# Editing a minibinder against a probable thymidylate kinase

The target was a probable thymidylate kinase from Nitrososphaerota.

Target sequence: MSKETLIVVWEGTDGSGKTSLMLAVKEILSKKGYRVETYKTPGNTQTGKFALEYGNMQGVDGFTRMLLFVANTADDSKLIRTQIDNFRPHFEFIDRYYLCSIVYGIAILKTRHGKITNFEDVEKLLKLFENLGQDIFVRPDIYIIVDVEEEVRLRRALSKSSRSHLADLSYELNSRLQEEVRELYKLLMERGSIKAIWVNNAENKLKENAILLADKLIELRESMA

Starting binder: MSEEDYDPEEREMLESMEKQKRRLAGALRYAGFSEEEQREILREFDEFLERDFEIFLERKRRR

A model of the two together, with the target as the first chain:
Amino acid sequence: MSKETLIVVWEGTDGSGKTSLMLAVKEILSKKGYRVETYKTPGNTQTGKFALEYGNMQGVDGFTRMLLFVANTADDSKLIRTQIDNFRPHFEFIDRYYLCSIVYGIAILKTRHGKITNFEDVEKLLKLFENLGQDIFVRPDIYIIVDVEEEVRLRRALSKSSRSHLADLSYELNSRLQEEVRELYKLLMERGSIKAIWVNNAENKLKENAILLADKLIELRESMA
Amino acid sequence: MSEEDYDPEEREMLESMEKQKRRLAGALRYAGFSEEEQREILREFDEFLERDFEIFLERKRRR
């Protein structure tokens, strides 16, 4: 089967406006006649339910959390493949995938647990999981890394939270963690470990960013044909 | 506890925690929460940071 679908994985800091930007790009592409499907991890899987309910508890160490979320992304891969097979989209947008699990896992270990760990552990884990899971994971064609200035990020995170969920935002409100996440994504791009487009989703730039991204994604898909 | 009771690594963690709390407090003033909600969010965040510091200290002792 010829490759018809560009696999686009959306990652970045929590509260960066990633989902809003992703949906804006989808809307532009759809109006231009492209079929676009989206999948958000953790998906509707037993591993995803468990990772959300248990893995985010404060008492769970970052290593365990990382493994639970990676397991879920492996589990989600079957559903993503089914979605691609059934709908034959031109673009499959995956809202966070196994790279996010690794990046946040290492950042948590470093910033909250005092582990001596860094970017090289991210690269090693990424290569290992992609090799061992080569028949499981859907391989991304490109990453969109969405970020914004930390003060803006915090305001966005706080404005979207309900009062009943604020106690569960320890990772999203942790600026040291999010700054480390930002640095790890930056290093992954700079070292060529991933193919990515970096988006500064600054205030009032969503529409401009979405137009530019849609054009770049169309161009990239045409080059793979 | 006195800062003199902590080594440089521990003091750096404490300074980072204070920076995070100040940053959150600043963001809360613009997020549209009531004064009571702001106090509750900051209290809960401070408790999370203190718990993380305890975990950091315990793991460091194991090294």

Every structure and binding outcome here was computed, and none was measured.

## The binder's two helices

The first design changed aspartate 52 to tyrosine and arginine 59 to asparagine, both in the binder's second helix. Next to the incumbent, the best design so far and here the starting binder, it was predicted to bind worse. Two charges gave way to neutral side chains, but neither binder could be placed reliably on the target, so no contact explained the loss.

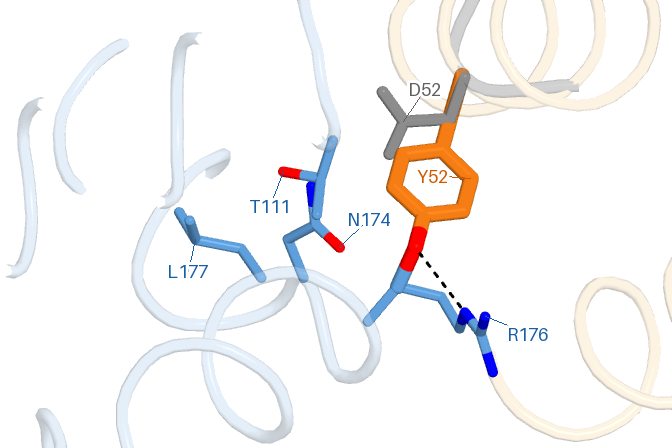
Aspartate 52 to tyrosine near target Thr111, Asn174 and Arg176, with the old binder laid onto the new pose, the old side chain gray, the new one orange and target residues blue. The close-ups each come from a single predicted structure, whose polar contacts are dashed; some don't hold up in repeat predictions, and the text doesn't count them.

Changing methionine 13 to glutamate in the first helix and arginine 51 to asparagine in the second drew a computed verdict of detrimental. Both edits made the binder more negative, and one removed a hydrophobic side chain. With the binding mode still uncertain, the cause stayed open.

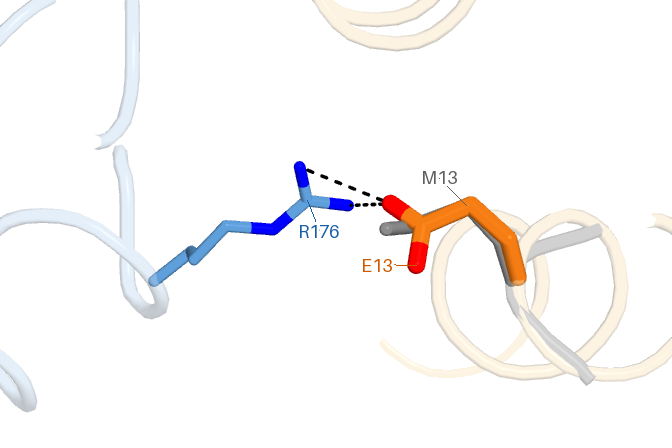
Methionine 13 to glutamate near target Arg176, with the old binder laid onto the new pose.

When alanine 27 to glutamine and leucine 28 to phenylalanine went into the first helix, predicted affinity fell. Enlarging two neighbors can crowd a helix face, but there was no dependable pose in which to check that.

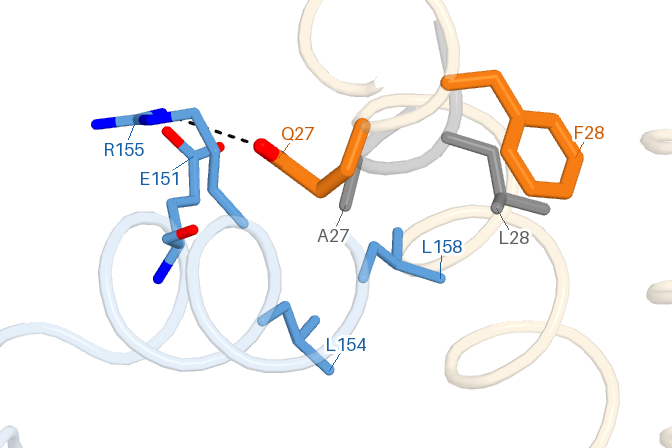
Alanine 27 to glutamine and leucine 28 to phenylalanine beside target Leu154, Arg155 and Leu158.

Then came methionine 13 to tyrosine with arginine 59 to tyrosine: versus the incumbent, this design was predicted to bind tighter. The binder now took a well-defined position, with its Tyr13 against target Arg176 and its Tyr59 against target His113. Aromatic rings offer broad surfaces to arginine and histidine, so each helix may have gained an anchor, though neither edit was tested alone. Both were carried forward.

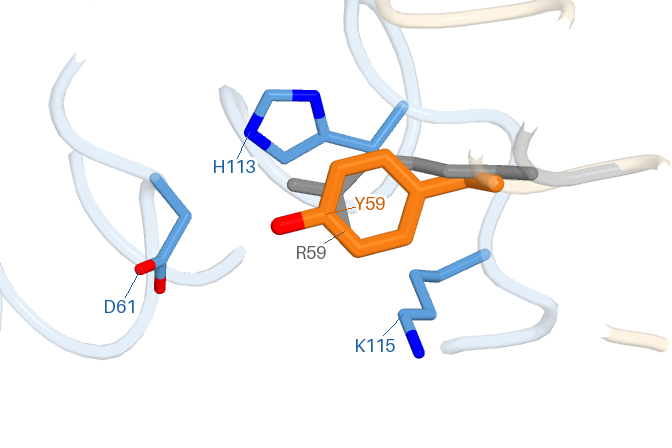
Arginine 59 to tyrosine beside target Asp61, His113 and Lys115.

## Around target Leu173, Leu154 and Arg112

The next design changed phenylalanine 45 to histidine and tyrosine 59 back to arginine, both in the second helix. Compared with the new incumbent, it was modelled to bind worse. The binder's Phe45 had rested on target Leu173, and its Tyr59 on target His113. More polar replacements plausibly weakened one or both contacts, and the pose became uncertain again.

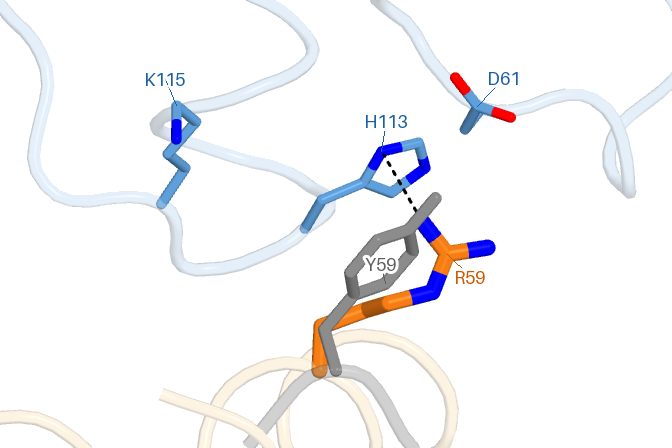
Tyrosine 59 to arginine beside target Asp61, His113 and Lys115.

For arginine 23 to histidine with alanine 27 to arginine, the predicted effect was severely detrimental. In the incumbent's first helix, Arg23 had lain against target Glu150 and Ala27 against target Leu154. A long, charged side chain probably fitted poorly where a methyl group had met a leucine, although the histidine could have shared the blame. No clear binding mode remained.

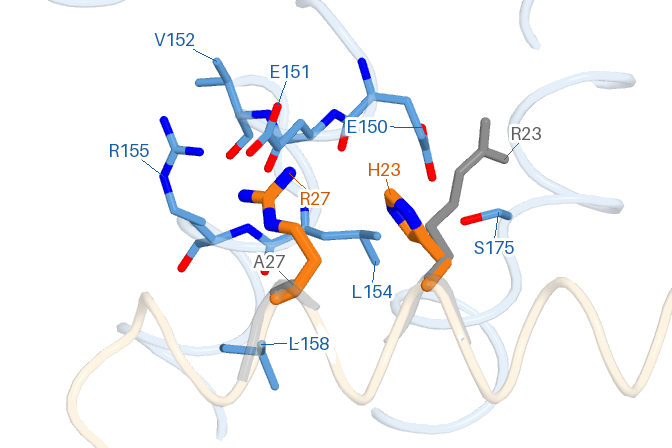
Arginine 23 to histidine and alanine 27 to arginine, overlaid on the earlier pose near target Glu150, Glu151 and Leu154.

With glutamate 40 to serine, glutamate 44 to tyrosine and phenylalanine 56 to glutamine in the second helix, expected affinity dropped sharply. Neither glutamate had touched the target consistently, whereas the binder's Phe56 had covered target Gly114. Glycine leaves its backbone accessible to a flat ring, so losing that ring was a reasonable suspect, but the design's uncertain placement left this unproven.

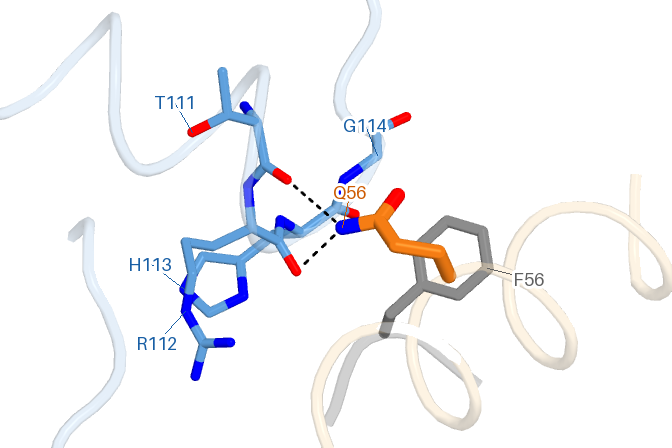
Phenylalanine 56 to glutamine beside target Arg112, His113 and Gly114.

Next, isoleucine 41 to valine with aspartate 52 to glycine, versus the incumbent: predicted binding was tighter. The binder's Ile41 had made no consistent contact, while Val41 grazed target Leu166 and Leu173. Its Asp52 had hydrogen-bonded to target Gln58 and formed a salt bridge with target Arg112, which Gly52 only brushed.

Contacts also shifted elsewhere. The binder's Phe48 gained packing and a backbone hydrogen bond with target Arg112, and its Phe45 reached target Asn174. Meanwhile its Tyr13 left target Arg176, and its Ala31 left target Leu158. Smaller side chains may have let the second helix settle well enough to offset the lost salt bridge. Both edits were kept.

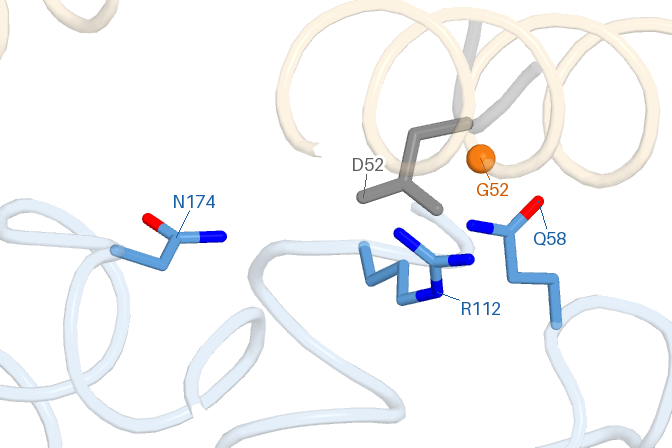
Aspartate 52 to glycine beside target Gln58, Arg112 and Asn174.

## The face toward target Arg155

Another design changed glutamine 20 to asparagine, tyrosine 30 to alanine and phenylalanine 33 to tyrosine. Beside the incumbent, it was predicted to bind far worse. The binder's Gln20 had hydrogen-bonded to target Asn174 and touched target Arg176, and its Tyr30 had leaned on target Arg155. Its Phe33, in the loop between the helices, had met target Leu158 and Arg163. Shortening an amide side chain, removing a ring or adding a hydroxyl could each have unsettled the pose.

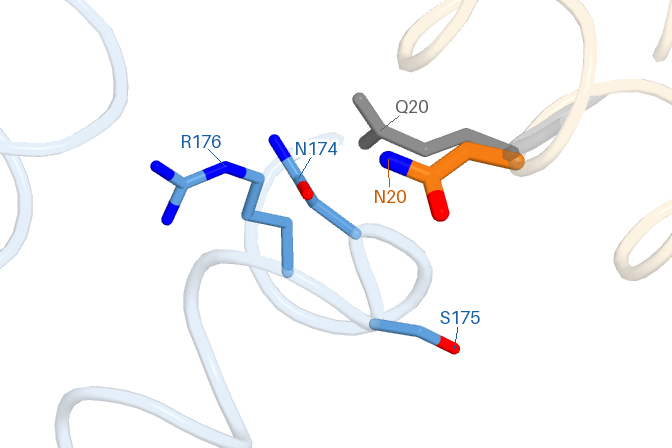
Glutamine 20 to asparagine, overlaid on the earlier pose near target Asn174, Ser175 and Arg176.

Alanine 31 to glutamate, alone, was computed to be strongly detrimental. The binder's Ala31, late in the first helix, had no persistent target partner, and the edited binder could not be placed with confidence. The contacts did not explain this loss.

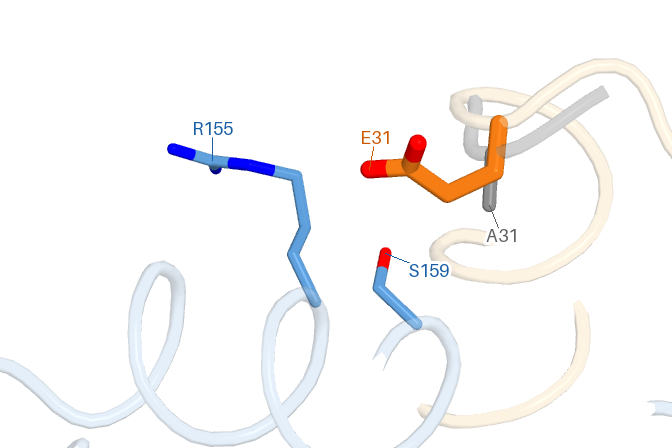
Alanine 31 to glutamate, overlaid on the earlier pose near target Arg155 and Ser159.

When arginine 23 to tyrosine and alanine 27 to glycine were introduced, modelled affinity fell steeply. The binder's Arg23 had by now formed salt bridges with target Glu151 and Glu179, which tyrosine could not replace. Glycine removed the methyl group facing target Leu154 and may also have loosened the helix. Either edit could have cost the design its defined pose.

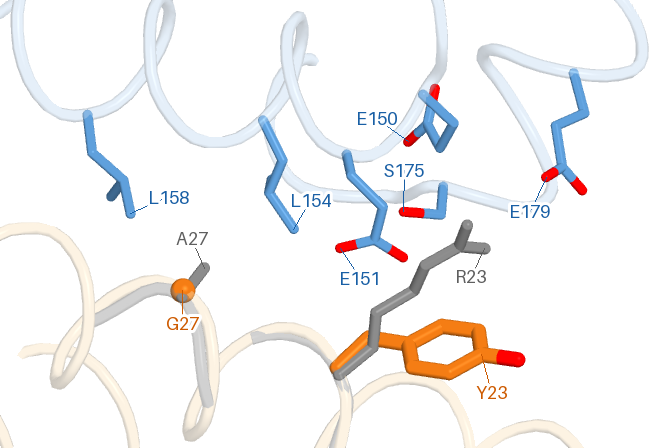
Arginine 23 to tyrosine and alanine 27 to glycine, overlaid on the earlier pose near target Glu151, Leu154 and Glu179.

## The patch at target Leu173 and Asn174

Phenylalanine 45 to histidine then faced the incumbent by itself: predicted binding was much weaker. The binder's Phe45 had sat against target Leu173 and Asn174, whereas the histidine design had no reliable placement. Histidine is aromatic but smaller and more polar, so this isolated edit suggested that the patch needed a hydrophobic ring.

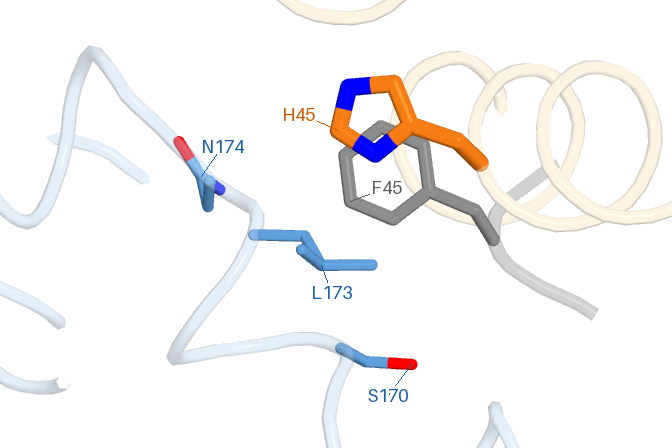
Phenylalanine 45 to histidine beside target Ser170, Leu173 and Asn174.

A related design combined serine 2 to asparagine, glutamate 44 to arginine and phenylalanine 45 to histidine. Relative to the incumbent, it was expected to bind far worse. The binder's Ser2, in its opening loop, had no regular contact, and its Glu44 had only skimmed target Gln58, Ala167 and Ser170. Since the histidine alone had caused a large loss, little could be learned about its companions.

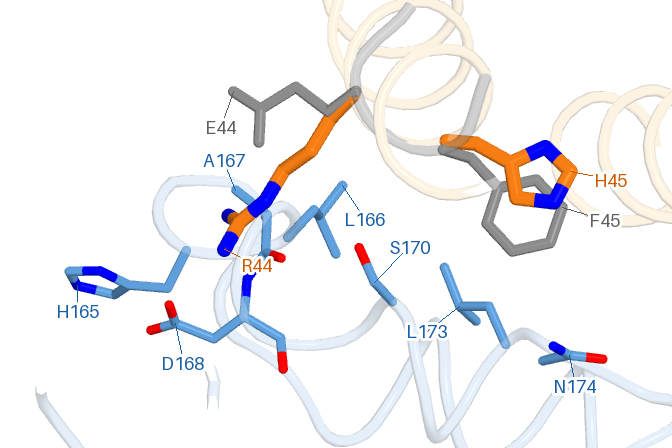
Glutamate 44 to arginine and phenylalanine 45 to histidine, overlaid on the earlier pose near target Leu166, Ser170 and Leu173.

## Around target Ser175 and Glu151

For glutamine 20 to asparagine, alanine 31 to glutamate and glycine 52 to glutamate together, the computed verdict was beneficial. Where the binder's Gln20 had bonded to target Asn174, the shorter Asn20 hydrogen-bonded to the backbone of target Leu173 and Ser175, and to that serine's side chain. The binder's Glu31 lay against target Arg155, and its Glu52 restored a salt bridge to target Arg112.

Target Arg176 also gained a salt bridge from binder Glu12, packing from binder Tyr13 and a hydrogen bond from binder Ser16. In exchange, that tyrosine lost a hydrogen bond to the backbone of target Arg112, and the binder's Arg23 and Phe45 lost touch with target Ser175 and Asn174, respectively.

All three edits were carried forward, with none earning sole credit. Two had appeared in losing designs, and Glu31 had been very harmful alone, so their effects probably depended on the surrounding sequence.

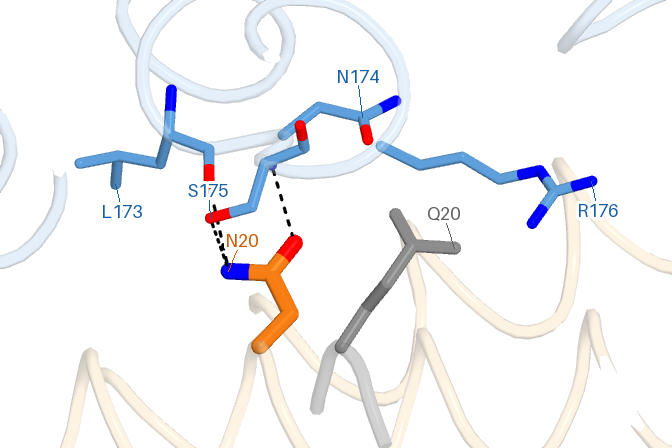
Glutamine 20 to asparagine beside target Leu173, Asn174, Ser175 and Arg176.

When arginine 23 to leucine went into this incumbent, predicted affinity rose. The binder's Arg23 had touched target Glu150 and formed salt bridges with target Glu151 and Glu179, while Leu23 simply rested on target Glu151. The binder's Phe45 gained contact with target Ser170 and Asn174, and its Phe56 and Arg63 let go of target Gly114. Exposed salt bridges often contribute little because water competes for the charges, so a less flexible, helix-friendly leucine may have seated the binder better. The edit was kept.

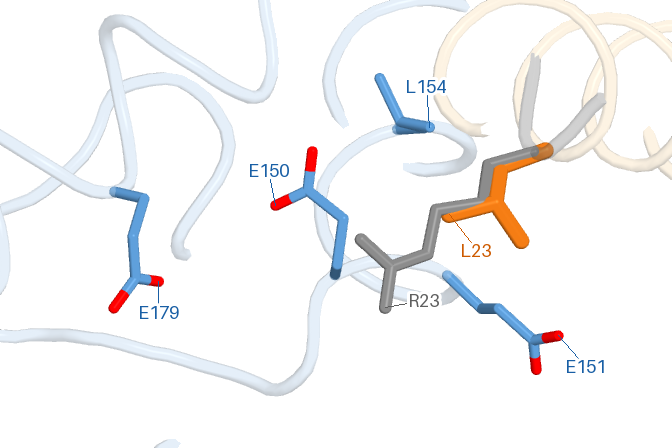
Arginine 23 to leucine beside target Glu150, Glu151, Leu154 and Glu179.

## The whole interface

That design was the best overall, predicted to bind far better than the start. It carried Tyr13, Asn20, Leu23, Glu31, Val41, Glu52 and Tyr59.

Final binder: MSEEDYDPEEREYLESMEKNKRLLAGALRYEGFSEEEQREVLREFDEFLEREFEIFLEYKRRR

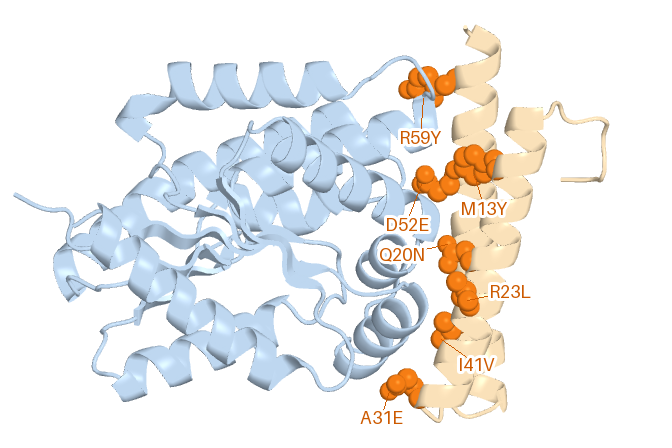
The final complex, with the target pale blue, the binder pale orange and side chains that differ from the start as orange spheres.

The predictions favored a hydrophobic center bordered by tyrosines and polar contacts. Single edits gave the clearest evidence: phenylalanine over histidine at binder position 45, against target Leu173, and leucine over arginine at position 23, against target Glu151. In the final model, the binder's Leu24, Ala27, Leu28 and Phe33 covered target Leu154, Leu158 and Leu173 between them, while its Phe48 met target Gln58, Ser170, Tyr171 and Asn174.

Combined edits supported tyrosines at binder positions 13 and 59, facing target Arg176 and His113, and a short amide at 20 for target Ser175. Glutamate at binder position 52 paired with target Arg112, though glycine there also featured in an improvement.

The predictions disfavored histidine at binder position 45, and glutamate at 31 without its accompanying edits. Designs that replaced the binder's Ala27 with anything tried, larger or smaller, or removed its rings at 30, 56 or 59, also fared worse, although those edits were never tested alone.